# Side-chain requirements of a minibinder against an EthD domain-containing protein

This site on an EthD domain-containing protein from Dothideomycetes posed a mixed chemical problem. Aliphatic and aromatic side chains lay beside charged and polar ones, so a binder had to cover nonpolar surface while leaving the polar groups access to water or a partner.

Target sequence: MSAKPYLKISLFIKKLPQISAEQFRAHWKGQHVDIAKANKTFMKNVRKYNQVHILPELKELARAFGQPTIDADGVAEVWVDNLDAWKEIASDEEFITKILPDEKLFLQHPIAIMLSQDHLVISEKD

Starting 70-residue minibinder: SNKIIDELYSYLEENDPDNFEEGKEAFLEWAKEKAEEDGGKKSVEEYMFDYRYLFLFLFIEYMLDKKKKQ

The predicted pose of the binder on its target:
Amino acid sequence: MSAKPYLKISLFIKKLPQISAEQFRAHWKGQHVDIAKANKTFMKNVRKYNQVHILPELKELARAFGQPTIDADGVAEVWVDNLDAWKEIASDEEFITKILPDEKLFLQHPIAIMLSQDHLVISEKD
Amino acid sequence: SNKIIDELYSYLEENDPDNFEEGKEAFLEWAKEKAEEDGGKKSVEEYMFDYRYLFLFLFIEYMLDKKKKQ
């Protein structure tokens, strides 16, 4: 039997230009995570939440070599069962009154979005 | 809540959009009604910002359902 495929939303975020990379990372890992985890609708519907912290020094080295890189400071990755789960989160009053205002404190808008489904080829190894 | 989901989806059904820009017109109509209903507590722009993700997901669902009928 194959594993149940989740619907994955990826938000490609960019820090506000007036904050430092360190301030961006600290806020995102800390206060923003605390607000998300305090939201009961979010916690009910989310199967996995991961933060991709794009490393600016490595990004700049790749760009200096001529490699195109993603124009973002990070990627929020959230997995749910289906679109109904996303609709429940996105219509939640505390999502709107607490999570969205916190995004305005440290993120540029609009936020680029990717909707996808993972296909795991190699699982974690020791 | 469920009421907001049902309301916004009904605006999509009524406008019957063929693309995202037409779907955004339905979203704008909904936001105008919500701003009027709350006496201007939130602006139209605030409603569209606050519910942009919900709209996106409902629009995707509407367009997928529409393709099944074709």

Initially, binder helix 3 supplied most of the interface, from Phe49 against target Lys104 and His109 to Glu61 against target Lys87. Binder Ile5, in helix 1, also touched the target. Each mutant carried one edit to the parent sequence, meaning the best design up to that point. All structures and binding effects were computed, not measured, and may be mistaken.

## 1. Asp50Asn

The sequence containing Asp50Asn was predicted to bind about as tightly as the parent sequence and was not kept. Both side chains rested against target Ile96 from helix 3, suggesting that this contact did not require a negative charge. Elsewhere, binder Arg52 gained a hydrogen bond to target His109, and binder Phe57 exchanged target Ala90 for Leu115.

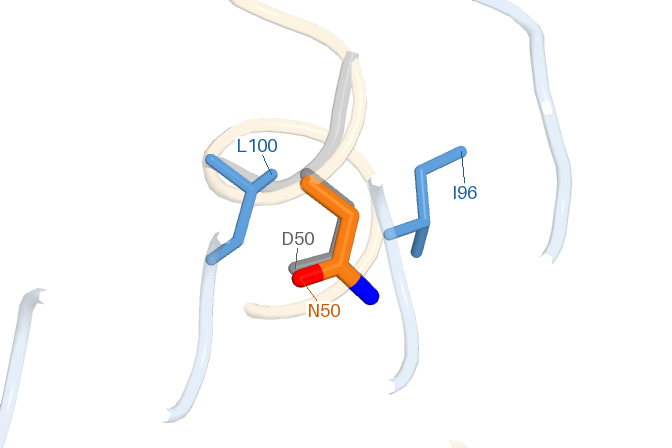
Asp50Asn near target Ile96 and Leu100, with the old side chain gray, the new one orange and target residues blue. Here and below, any dashes link polar atoms that lie close in one sampled model; the text follows the consensus of the predictions, so the two can differ.

## 2. Arg52Gln

With Arg52Gln in place, predicted binding rose, and this mutant became the parent sequence. The helix 3 arginine had only grazed target His109 and Ile111, and glutamine made no lasting contact. Removing a long, charged side chain with no firm target partner may have helped, although no new interaction explained the gain.

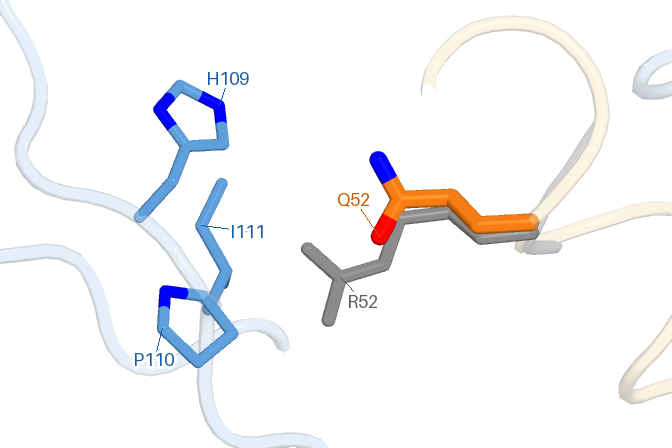
Arg52Gln near target His109, Pro110 and Ile111.

## 3. Ile4Leu

With Ile4Leu, the modelled complex seemed more loosely bound, and the edit was dropped. Neither residue at this helix 1 position engaged the target steadily, and binder Ile60 even gained contact with target Leu83. The altered branching may have disturbed the binder's own packing.

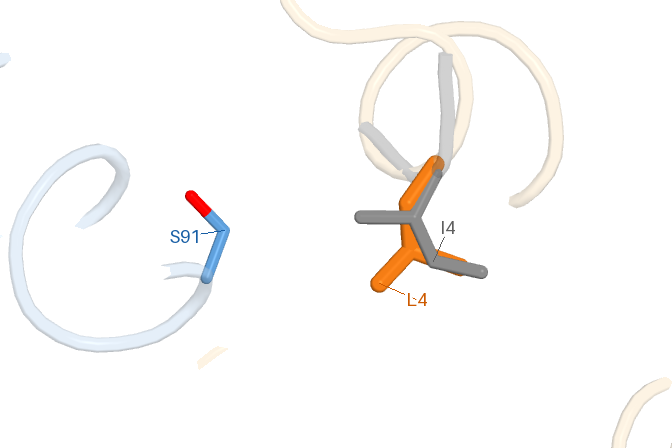
Ile4Leu shown with target Ser91.

## 4. Asp50Arg

Predicted affinity for Asp50Arg was compromised, so aspartate stayed. Arginine preserved the contact with target Ile96, and binder Phe49 additionally reached target Leu100. The contacts did not explain the decline, which might reflect arginine's greater length or positive charge.

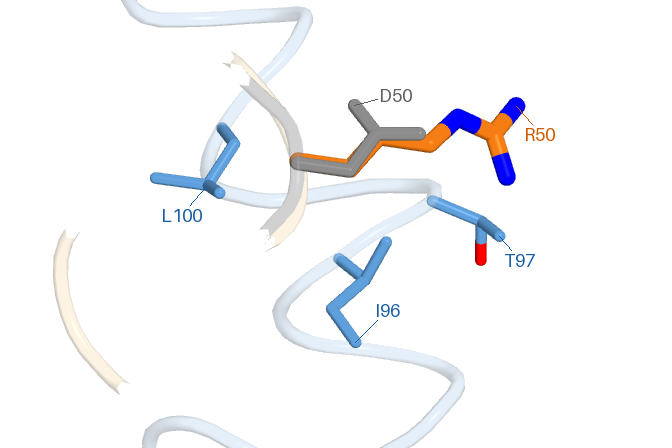
Asp50Arg near target Ile96, Thr97 and Leu100.

## 5. Leu58Asp

For Leu58Asp, the direction of predicted binding was sharply downward, and leucine was retained. Its packing from helix 3 against target Lys87 gave way to a salt bridge, while binder Leu54 and Phe57 both lost target Ala90. Lysine has a long hydrocarbon stem, and covering it was apparently worth more here than pairing with its charge.

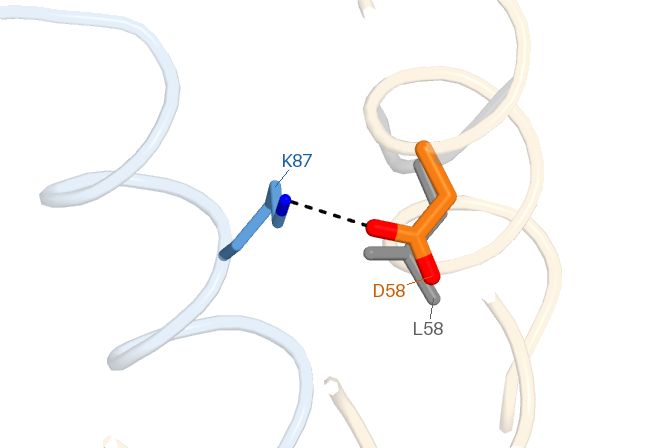
Leu58Asp beside target Lys87.

## 6. Leu58Gln

The sequence containing Leu58Gln was predicted to bind far more loosely and was discarded. Glutamine still lay against target Lys87 and added a hydrogen bond to it, but binder Glu61 lost its packing on that lysine. As with aspartate, a polar interaction seemed a poor substitute for leucine's nonpolar surface.

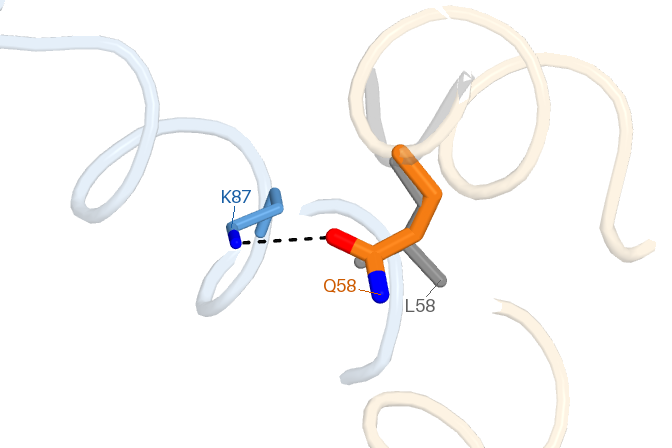
Leu58Gln beside target Lys87.

## 7. Phe57Leu

With Phe57Leu in place, computed binding fell, and the parent sequence stood. The helix 3 phenylalanine had touched target Ile9, Trp86 and Ala90, whereas leucine touched Trp86 and Lys87. Its branched shape may have fitted awkwardly, though the contacts alone did not establish a cause.

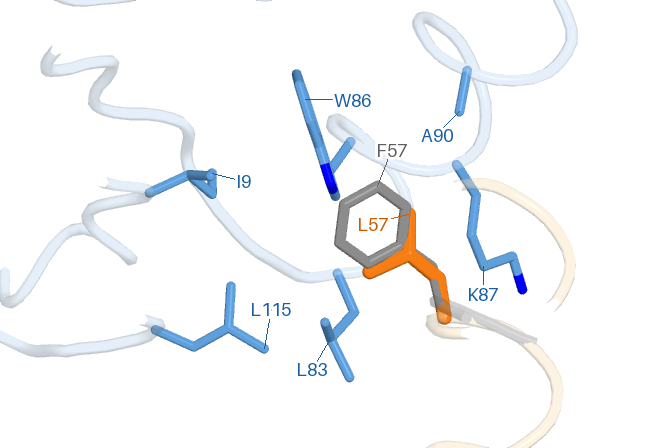
Phe57Leu among target Ile9, Trp86, Lys87 and Ala90.

## 8. Glu61Gln

With Glu61Gln, the predicted complex seemed less tightly bound, so glutamate remained. It had formed a salt bridge from helix 3 to target Lys87, despite lying near the negative charge of target Asp84. Neutral glutamine scarcely reached either residue, suggesting that the lost attraction outweighed any relief from repulsion.

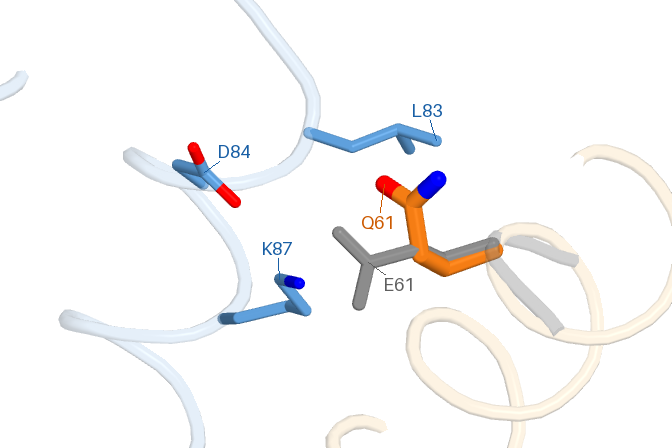
Glu61Gln near target Leu83, Asp84 and Lys87.

## 9. Leu54Asp

Expected affinity for Leu54Asp was severely compromised, and the edit was rejected. Leucine had nestled against target Lys87, Ala90 and Ser91 from the middle of the helix 3 binding face. The mutant could not be placed reliably on the target, so its contacts were unknown, but burying a carboxylate there would probably be costly.

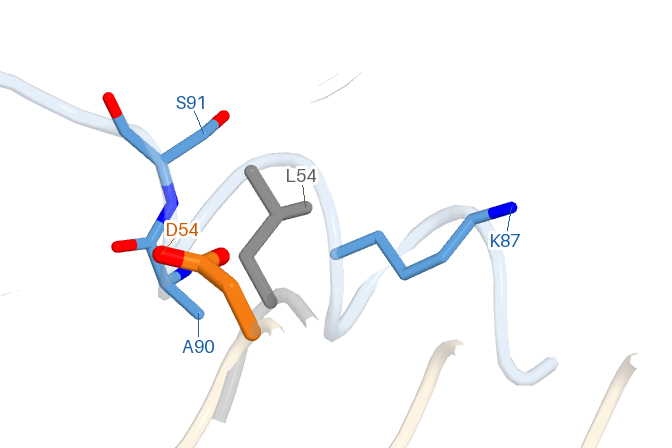
Leu54Asp shown with target Lys87, Ala90 and Ser91.

## 10. Ile60Met

Ile60Met sent predicted binding steeply downward and was not carried forward. The helix 3 isoleucine had only brushed target Leu83 and Leu115, whereas methionine settled against Leu115. That added contact did not account for the outcome, although ordering a more flexible side chain may have carried a cost.

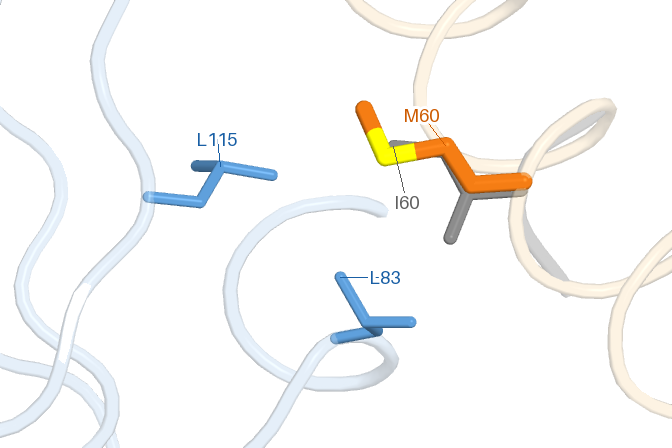
Ile60Met near target Leu83 and Leu115.

## 11. Leu54Met

The sequence containing Leu54Met bound far more loosely in the prediction and was set aside. Methionine kept target Ala90 and Ser91 but lost Lys87, against which binder Glu61 also stopped packing. Hydrophobicity alone therefore seemed insufficient, with leucine's shape probably mattering as well.

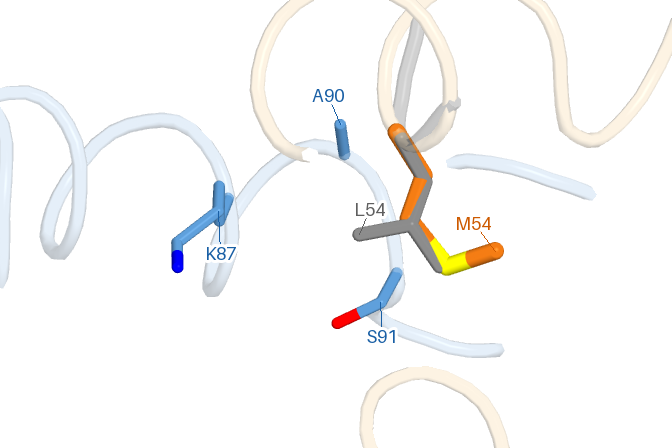
Leu54Met near target Lys87, Ala90 and Ser91.

## 12. Leu64Val

With Leu64Val in place, modelled binding fell steeply, and leucine stayed. Its marginal contact with target Leu83 disappeared, while binder Tyr53 gained a hydrogen bond to target Glu103. These changes hardly explained so large a loss, but valine's weaker preference for helices may have unsettled helix 3.

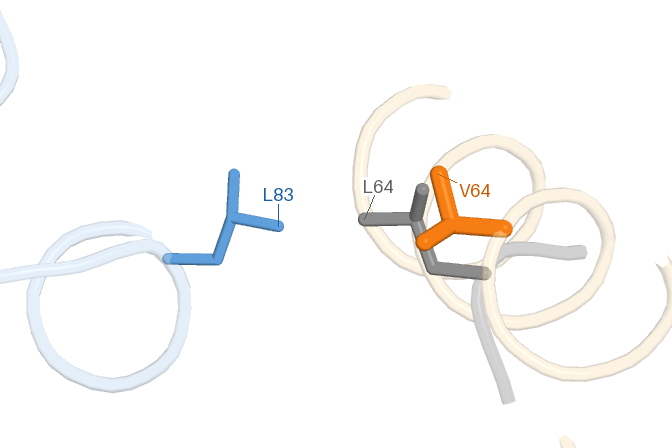
Leu64Val shown with target Leu83.

## 13. Leu54Trp

With Leu54Trp, the computed complex seemed far more loosely bound, and the parent sequence was retained. Leucine had fitted against target Lys87, Ala90 and Ser91, but no dependable arrangement emerged with tryptophan. The indole ring was plausibly too large for that space.

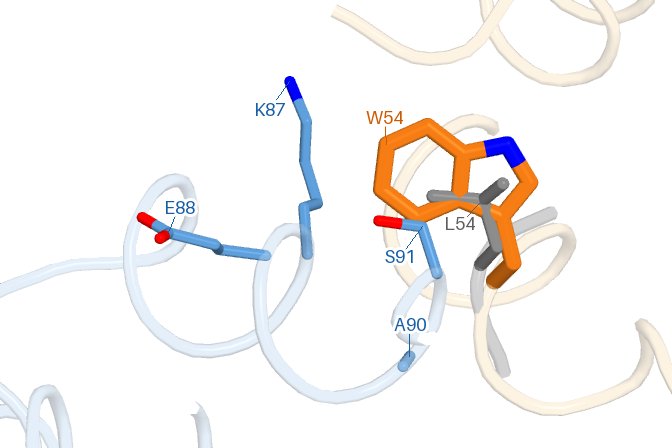
Leu54Trp shown with target Lys87, Glu88, Ala90 and Ser91.

## 14. Asp50Trp

Predicted affinity for Asp50Trp was greatly compromised, and the edit was dropped. Aspartate had rested on target Ile96, whereas the mutant's binding geometry was uncertain. Taken with the asparagine and arginine mutants, this suggested that compact size mattered more than negative charge at binder position 50.

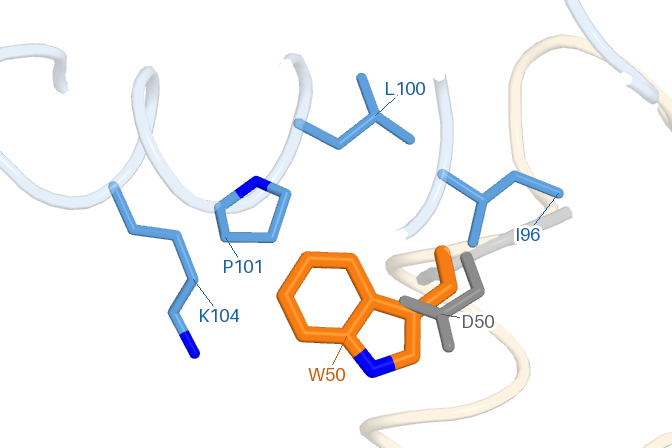
Asp50Trp shown with target Ile96, Leu100, Pro101 and Lys104.

## 15. Phe49Lys

For Phe49Lys, predicted binding moved sharply downward, so phenylalanine was kept. Its ring had lain against target Lys104 and His109, while the lysine mutant had no well-defined placement. The edit removed a flat nonpolar surface and probably brought like charges together.

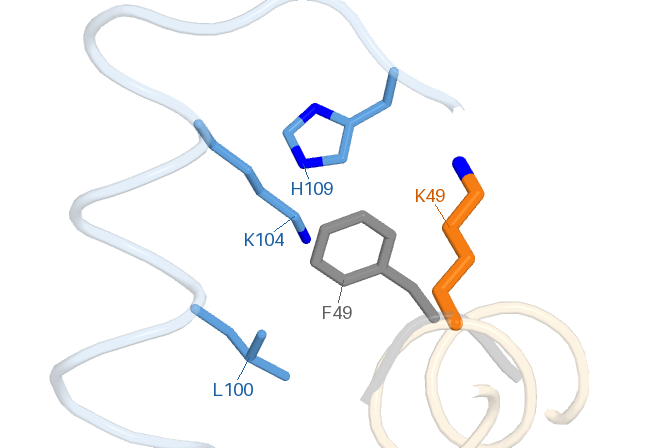
Phe49Lys shown with target Leu100, Lys104 and His109.

## 16. Ile5Tyr

The sequence containing Ile5Tyr was expected to bind more loosely and was not adopted. Isoleucine had touched target Lys87 and Ser91 from helix 1. Tyrosine kept Lys87 and hydrogen-bonded to it but lost Ser91, and the hydrogen bond from binder Asn2 to that serine also disappeared. The larger ring may have displaced the start of the helix.

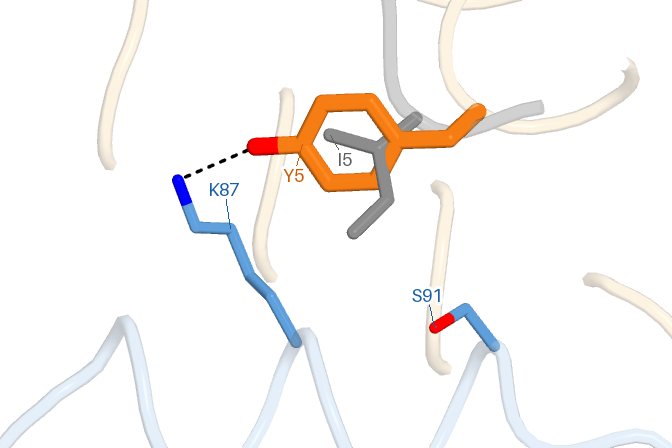
Ile5Tyr near target Lys87 and Ser91.

## 17. Phe57Ala

With Phe57Ala in place, predicted binding rose, and the edit joined Arg52Gln in the parent sequence. Alanine gave up target Ile9 and Ala90 but kept Trp86. Binder Leu56 and Ile60 now also reached that tryptophan, and Ile60 engaged target Leu83. A methyl group may have let helix 3 sit more snugly than either phenylalanine or leucine allowed.

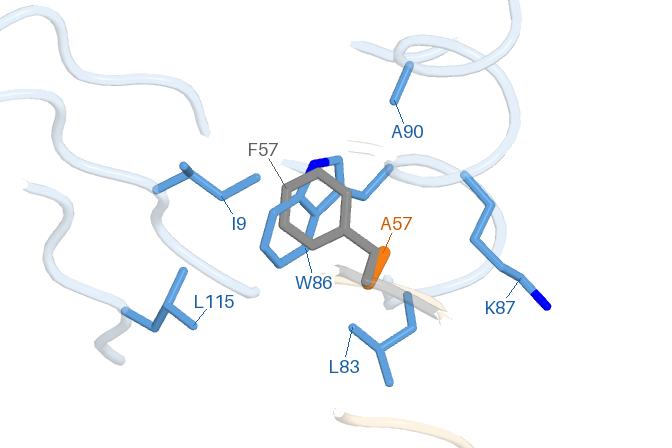
Phe57Ala among target Ile9, Leu83, Trp86 and Ala90.

## 18. Tyr53Leu

With Tyr53Leu, the modelled complex seemed more loosely bound, and tyrosine remained. Its ring had spanned target Phe95 and Leu100 from helix 3, whereas leucine reached only Phe95. The shorter side chain apparently covered too little of this hydrophobic patch.

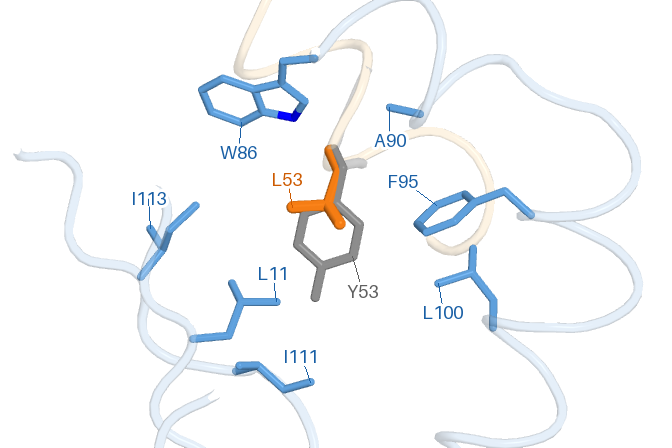
Tyr53Leu among target residues including Trp86, Phe95 and Leu100.

## 19. Phe49Arg

Computed affinity for Phe49Arg was severely compromised, and the edit was rejected. Arginine preserved phenylalanine's contact with target Lys104 but placed a positive charge beside it and lost target His109. As with lysine at this position, repulsion and loss of the aromatic ring were plausible causes.

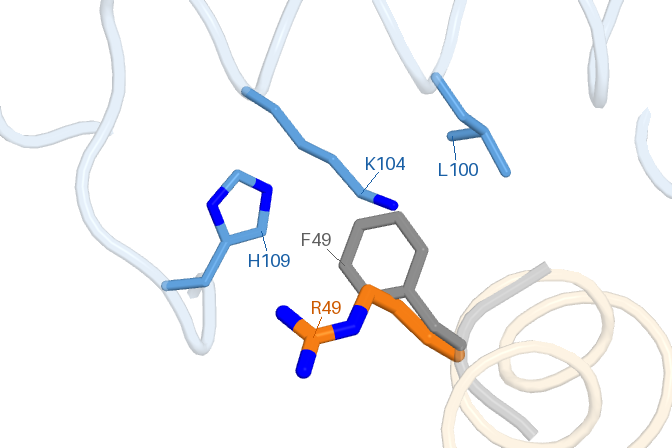
Phe49Arg near target Leu100, Lys104 and His109.

## The resulting design and the target's preferences

The best design combined Arg52Gln and Phe57Ala. It was predicted to bind far better than the starting sequence, through a confidently modelled interface.

Final sequence: SNKIIDELYSYLEENDPDNFEEGKEAFLEWAKEKAEEDGGKKSVEEYMFDYQYLFLALFIEYMLDKKKKQ

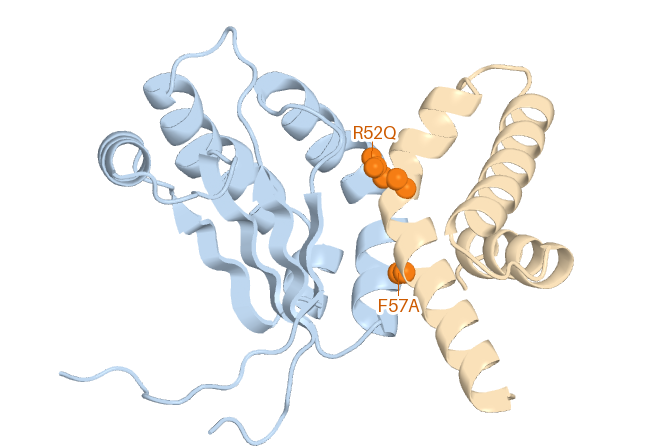
The final complex, with the target pale blue, the binder pale orange and the Arg52Gln and Phe57Ala side chains as orange spheres.

The predictions favored a largely nonpolar face on binder helix 3. Aromatic residues suited binder position 49, against target Lys104 and His109, and position 53, against target Phe95 and Leu100. Target Lys87 was best surrounded by binder Ile5, Leu54 and Leu58, with binder Glu61 supplying a salt bridge. Elsewhere on the binder, the predictions preferred a compact aspartate or asparagine at 50, glutamine over arginine at 52, and alanine at 57, where Leu56 and Ile60 joined it against target Trp86.

The predictions disfavored positive charge at binder position 49, bulk at 50, polar replacements at 58 and every tested substitute for Leu54. Even conservative edits at binder Ile4, Ile60 and Leu64 lowered predicted binding, although those residues had little or no target contact when edited. Overall, this target appeared to reward a close fit of the whole helix more than a larger side chain or an extra hydrogen bond.